Single edits to a minibinder designed against phosphoribosyl-AMP cyclohydrolase

The target is phosphoribosyl-AMP cyclohydrolase from Candidatus Aquicultor secundus.

Target sequence: MQILEELKFDSNGLIPAIIQEVGTNEILMVAYMNKESVKKTIETGRTWFWSRSRQQYWCKGDTSGHIQNVKEIRYDCDADALLVLVEQVGVACHTGHKSCFFRAIDTTTGESVKIADPEITTL

Starting binder sequence: GRAELEARANRLQDEAMALVDEIEAMGPDPNIADARGMVENMMIINDVKSPRSMIAASQRMKSKLERALRELQ

Structure prediction before any mutation:
């Protein structure tokens, strides 16, 4: 797959992937892929991530059913970051929130503000 | 260092997943399916997030699962 030779992976073999929901345009999460997980993502149409600390591939949602169906993959001007557009089933965040970006910094006060509630409650 | 903290987070998540397995062995529970998914999500983002934050989140999930298991025994 020739595109994998054009992408720029960092010194640890990683490329950041920003995951965005189609329709809402909400940024859901950021995680790392390596060359093989990018290949798996393209081939399966599901987001695949690489955990450096676990040395393990991870297909988002295989256990939970909170899968990310890939609709489009874009890469940035230097080919060192990915934007992956997905249909998100369920939630993307380990906190139960649709998006991991559920807290904002008020740009007038500098204070933290919660802008969303979790959609799934934990035990 | 960072590597030690990451290893600690990984261990806590492995322990949490083992607790999910124990509870599921006692019968279907939709709340446990949600917990499994949240631990899975923690495992995916460990390298992106602060290890200290992941340790704290993993400890909280583990404590909830330990309580749930005690209620079933």
């Amino acid at each position: 797959m020739q595109i994998l030779e054009e992408l720029k992976f960092d010194s640890n073999g990683l490329i950041p992937a920003i995951i965005q929901e189609v329709g809402t345009n909400e940024i859901l999460m950021v995680a790392y892929m390596n060359k093989e997980s990018v290949k798996k993502t393209i081939e399966t149409g599901r987001t695949w991530f690489w955990s450096r600390s676990r040395q393990q591939y991870w297909c988002k949602g295989d256990t939970s059913g909170h899968i990310q169906n890939v609709k489009e993959i874009r890469y940035d001007c230097d080919a060192d970051a990915l934007l992956v557009l997905v249909e998100q089933v369920g939630v993307a965040c380990h906190t139960g929130h649709k998006s991991c970006f559920f807290r904002a910094i008020d740009t007038t006060t500098g204070e933290s503000v919660k802008i969303a509630d979790p959609e799934i409650t934990t035990l | 260092g960072r590597a030690e903290l990451e290893a600690r987070a990984n261990r806590l998540q492995d322990e949490a997943m083992a607790l999910v397995d124990e509870i599921e062995a006692m019968g279907p529970d939709p709340n446990i399916a949600d917990a499994r998914g949240m631990v899975e999500n923690m495992m995916i983002i460990n390298d992106v997030k602060s290890p200290r934050s992941m340790i704290a989140a993993s400890q909280r999930m583990k404590s909830k699962l330990e309580r749930a298991l005690r209620e079933l025994q």

All structures described here are computed, and the changes in binding are predictions that have not been checked by experiment.

The first mutant, D34H, replaces an aspartate in binder helix 2 that rests against target I120. Predicted affinity is essentially unchanged, and the starting design remains the current lead. The histidine also lies against I120, while binder E40 loses its packing with target W58. The negative charge at this position therefore appears dispensable.

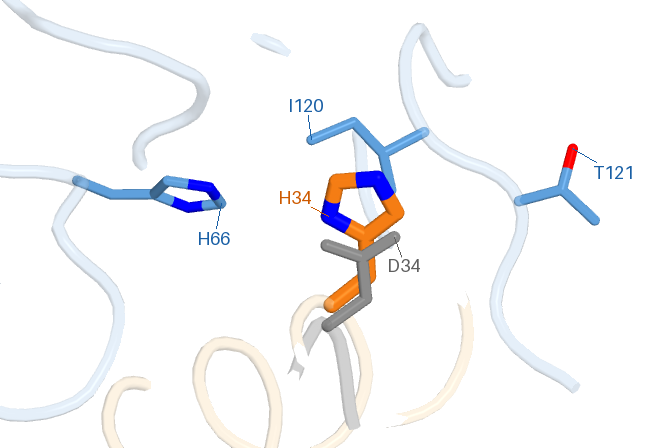
D34H beside target H66, I120 and T121, with the old side chain in gray, the new one in orange and target residues in blue. In every panel, a dashed line is a polar contact in that particular model; the text counts only contacts that most of the models share.

In binder helix 1, D14L removes an aspartate that forms a salt bridge with target R54. The mutant comes out far behind in the prediction and is discarded. It cannot be placed reliably on the target, so its contacts are unknown. Leucine has no charge to pair with arginine, which makes loss of the salt bridge the likely cause.

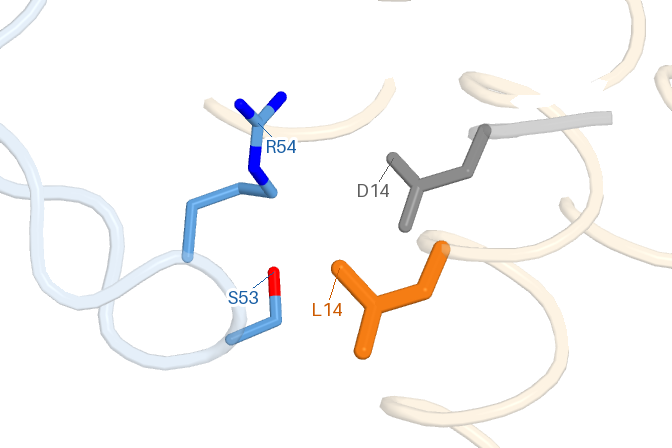
The D14L site with target S53 and R54.

M42W puts tryptophan in place of a helix 2 methionine that lies against target H94. Predicted affinity decreases relative to the current lead, and the model settles on no dependable binding arrangement. The rigid indole may fit poorly where a flexible methionine can adapt to the histidine ring.

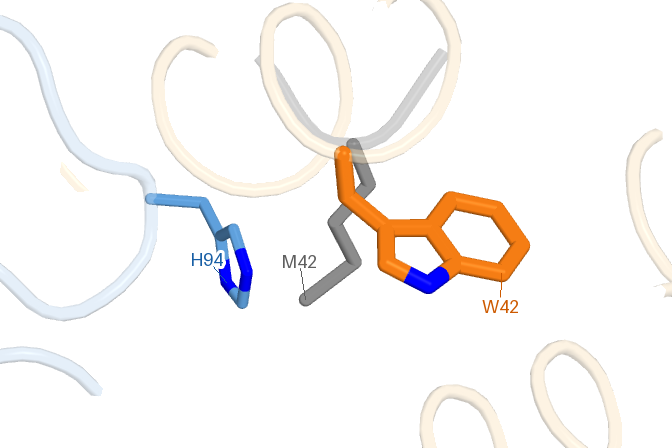
M42W shown next to target H94.

D47F alters a helix 2 aspartate that sits against target S51 and R52, forms a salt bridge with R52, and hydrogen bonds to the S53 side chain and the backbone of R52 and S53. The edit is predicted to diminish binding, and the mutant's position on the target is uncertain. Backbone amides and serine hydroxyls are good partners for a carboxylate, and phenylalanine presumably cannot replace those interactions.

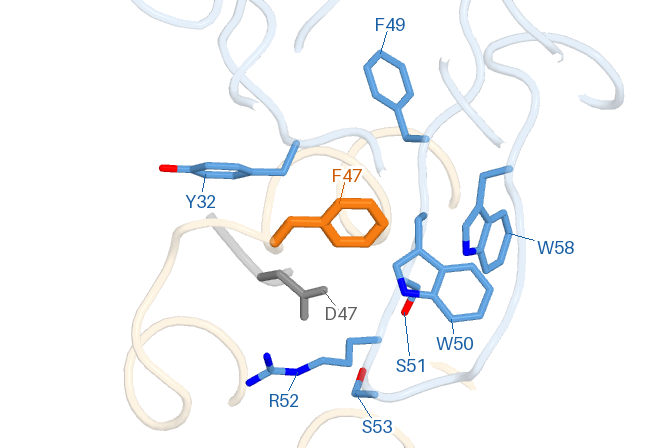
D47F among target Y32, F49, W50, S51, R52, S53 and W58.

In binder helix 3, A57Y enlarges an alanine that only grazes target H94. The result is a large predicted loss. No trustworthy model of the complex emerges, but one plausible explanation is that tyrosine needs more room than this site offers, crowding either the target or the binder's own helices.

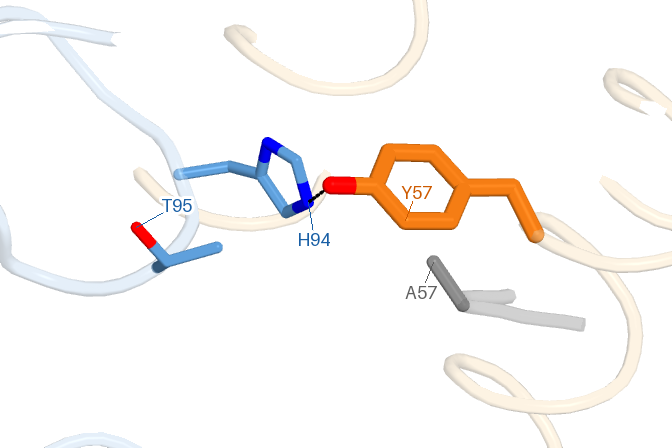
A57Y with target H94 and T95.

M42N returns to the binder methionine that contacts target H94, substituting a shorter, polar side chain. This mutant ranks worse than the current lead, and its contacts cannot be assigned with confidence. Since both tryptophan and asparagine fall behind, the site seems to favor methionine's combination of moderate size, flexibility and nonpolar character.

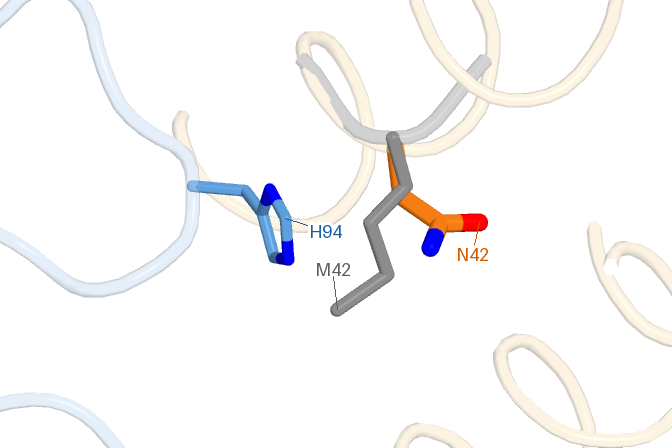
The M42N site and target H94.

A57D introduces a carboxylate at the binder alanine lying just within reach of target H94. The prediction is about level with the current lead, and the edit is not kept. The aspartate makes no persistent target contact. Elsewhere, binder Q13 and D47 gain hydrogen bonds to target R54 and S51, respectively, and binder N10 shifts its bond from the side chain of target S53 to its backbone. Binder D34 and E40 lose their packing with target I120 and W58. Tolerance of aspartate suggests that bulk is the difficulty with tyrosine here.

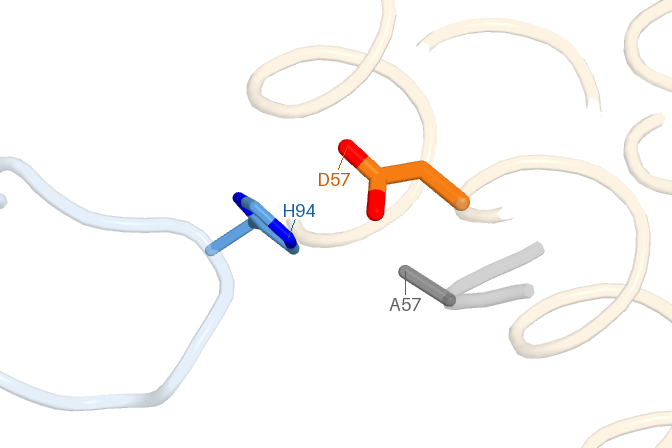
A57D alongside target H94.

I44K replaces a helix 2 isoleucine nestled against target F49, W58 and K60. Predicted affinity decreases sharply, and no reliable bound structure is obtained. The edit would bring a positive charge into an aromatic patch beside the target's own lysine, probably exchanging hydrophobic packing for repulsion and the cost of burying a charge.

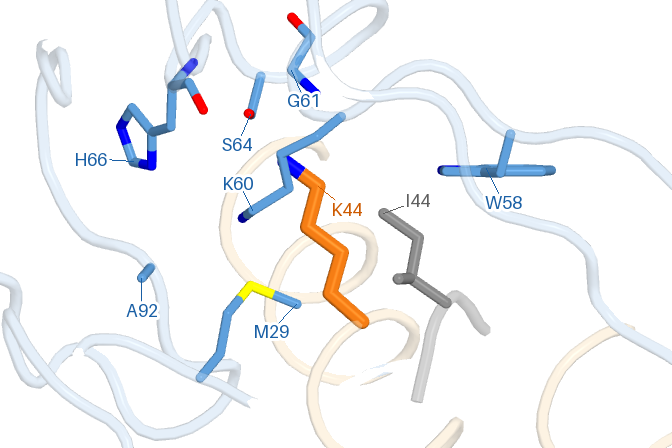
I44K overlaid on the earlier design's pose, with target M29, W58, K60, G61, S64, H66 and A92.

M38L changes a helix 2 methionine that touches target H94, I120 and T122. The mutant comes out ahead in the prediction and becomes the current lead, so M38L is carried forward. The leucine sits against target H94 and G96, and binder N41 gains a hydrogen bond to the backbone of target C93. The shorter, branched side chain may let the helix seat better along this loop while preserving nonpolar contact.

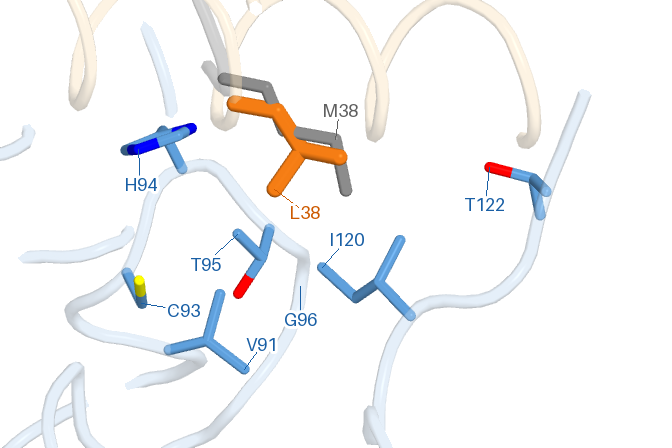
M38L surrounded by target V91, C93, H94, T95, G96, I120 and T122.

Q13D places an aspartate at a helix 1 glutamine that has only marginal contact with target R54. It ranks worse than the current lead, and the modeled complex is too uncertain to interpret. An extra acid near an arginine might seem attractive, but proximity does not ensure a salt bridge. The contacts do not explain this loss.

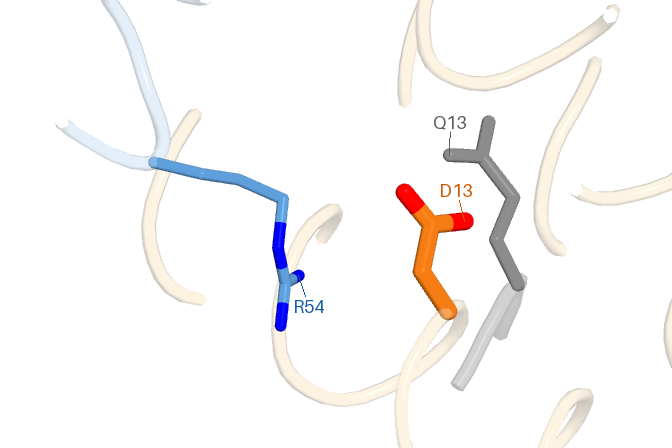
Q13D next to target R54.

M43F substitutes an aromatic ring for a helix 2 methionine lying against target R54 and W58. Predicted binding hardly moves, and the current lead stands. Phenylalanine touches the same residues, while binder D47 loses its packing with target S53. Either nonpolar side chain seems able to cover this surface, with no evident advantage from the ring.

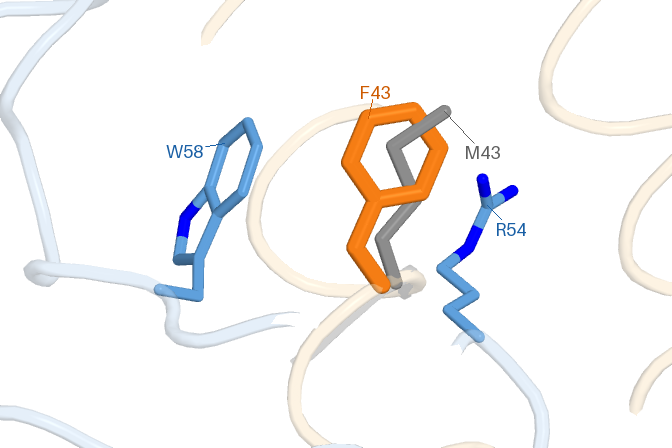
M43F with target R54 and W58.

N10E alters a helix 1 asparagine that hydrogen bonds to target S53 and R54, and also engages R54 through packing and a backbone hydrogen bond. The edit is predicted to diminish binding greatly, and it leaves the bound geometry unresolved. Although its charge complements arginine, glutamate is longer than asparagine and lacks its side-chain hydrogen bond donor, so it may disrupt a closely fitted polar network.

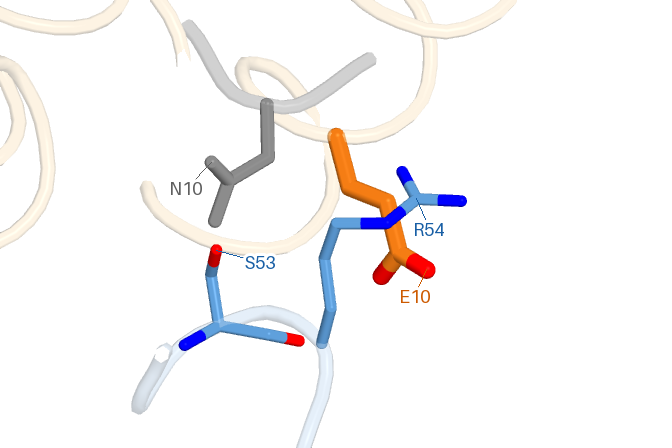
N10E beside target S53 and R54.

G37A adds a methyl group to a helix 2 glycine that brushes target S64 and H66. Predicted affinity increases, and the current lead becomes G37A+M38L. The alanine now packs against target H66. Its methyl group probably fills a small gap, and alanine's greater preference for helical structure may also steady this part of the binder.

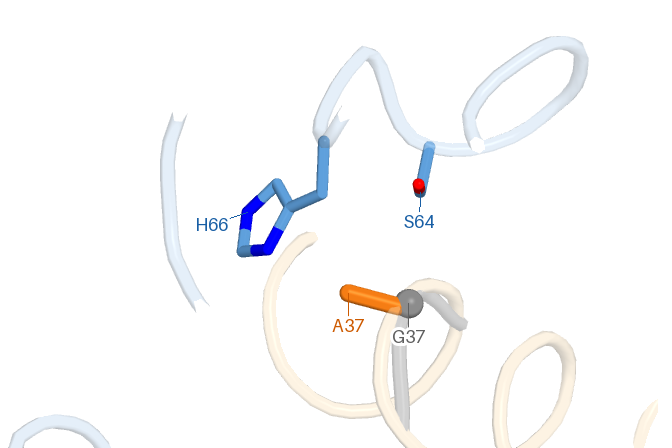
The G37A site with target S64 and H66.

D47H revisits the binder aspartate that, in the current lead, contacts target S51 and R52 and hydrogen bonds to the S53 side chain and the backbone of R52 and S53. The outcome is a predicted loss. Histidine instead rests against target Y32 and hydrogen bonds to the backbone of target Y32 and W50. Taken with D47F, this suggests that a small carboxylate suits the S51 to S53 segment better than a ring does, even one that finds other partners.

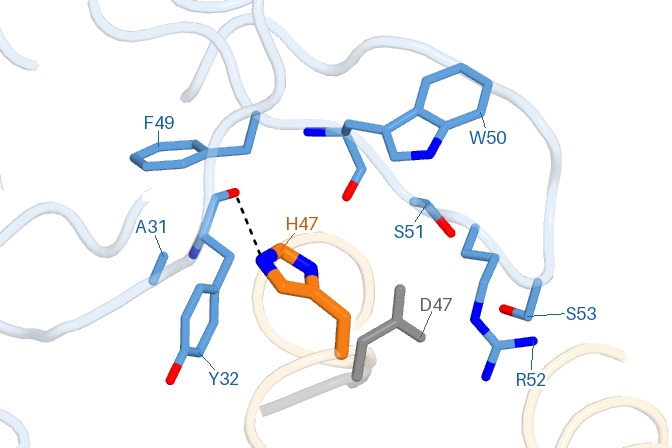
D47H among target A31, Y32, F49, W50, S51, R52 and S53.

N31D changes an asparagine near the start of helix 2 whose backbone hydrogen bonds to target T122. The mutant ranks about the same as the current lead and is not adopted. The aspartate lacks that bond and makes only glancing contact with target L123, which suggests that the bond contributes little.

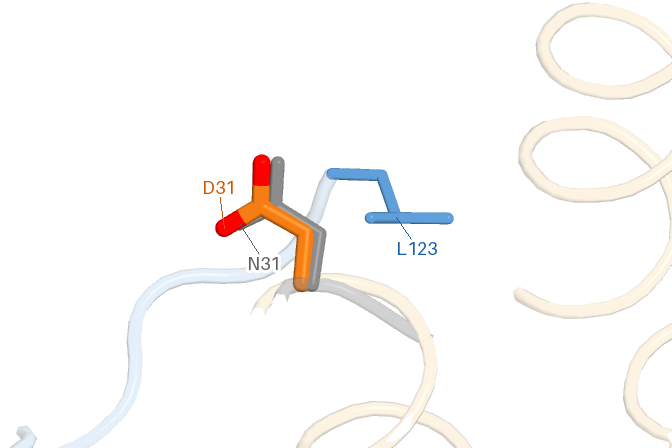
N31D shown with target L123.

I45Q exchanges a helix 2 isoleucine in contact with target H94 for glutamine. It comes out behind in the prediction. Yet the glutamine touches target C93, H94 and C100 and hydrogen bonds to the H94 backbone, and binder L38 gains contact with target L123. Binder N41 loses its bond to the backbone of target A92, binder D47 gains a bond to target S51 but stops packing against R52, and binder N10 switches from the side chain of target S53 to its backbone. The added contacts may not repay the cost of withdrawing a polar amide from water.

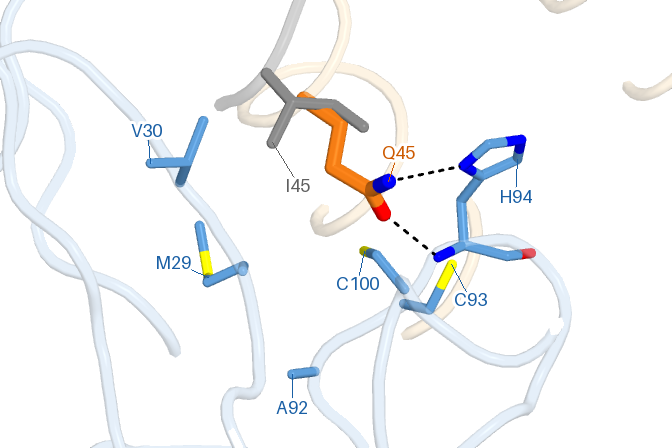
I45Q with target M29, V30, A92, C93, H94 and C100.

I45L replaces the same binder isoleucine, which lies against target H94, with its isomer. The edit is predicted to boost binding greatly and joins the current lead. Leucine makes only light contact with target M29, V30, A92, C93, H94 and C100. Binder D34 gains packing with target T122, whereas binder L38 loses contact with target H94 and binder N41 loses its bond to the backbone of target A92. These contacts do not readily explain so large a gain. Leucine may match the shape of the site while remaining nonpolar, unlike glutamine, and it generally suits a helix better than the beta-branched isoleucine.

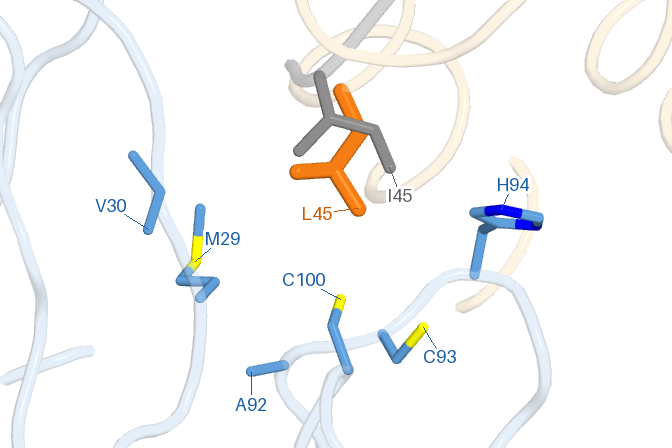
I45L with target M29, V30, A92, C93, H94 and C100.

The best design overall is G37A+M38L+I45L. It ranks far better than the starting design in predicted binding, and its interface is modeled with confidence.

Final binder sequence: GRAELEARANRLQDEAMALVDEIEAMGPDPNIADARALVENMMILNDVKSPRSMIAASQRMKSKLERALRELQ

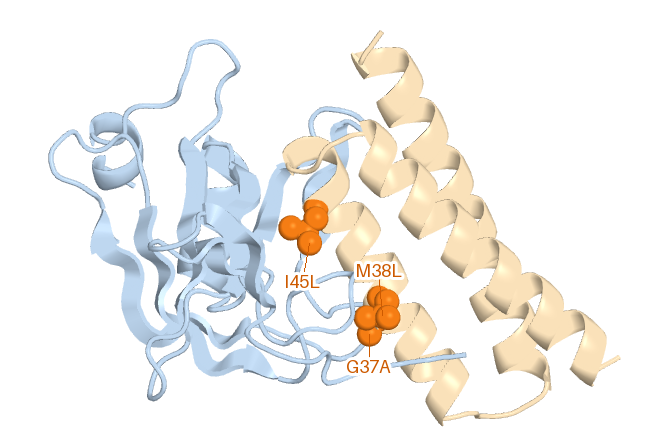
The whole final complex, with the target in pale blue, the binder in pale orange and the side chains of G37A+M38L+I45L as orange spheres.

For this target, the predictions favor a binder whose helix 2 presents nonpolar side chains of modest size. These include alanine at position 37 against target H66, leucine at 38 against target G96 and I120, methionine at 42 against target H94, and especially leucine at 45. Position 44 appears to need a hydrophobic residue such as isoleucine beside target F49 and W58, while position 43 accepts methionine or phenylalanine. In the final model, binder V48 also covers target V30 to Y32, binder E40 hydrogen bonds along target G61 to S64, and binder N41 bonds to target K60, V91 and C93, although no edit tests these positions.

The predictions also favor keeping short polar side chains opposite target S51 to R54: aspartate at binder position 47 for the serines and loop backbone, asparagine at 10 for S53 and R54, and aspartate at 14 for the salt bridge with R54. Binder positions 31 and 34 tolerate the substitutions tried. The changes to avoid in the binder are bulky rings at 42, 47 or 57, polar amides at 42 or 45, a positive charge at 44, loss of the acid at 14, and new acids at 10 or 13, despite the nearby target arginine.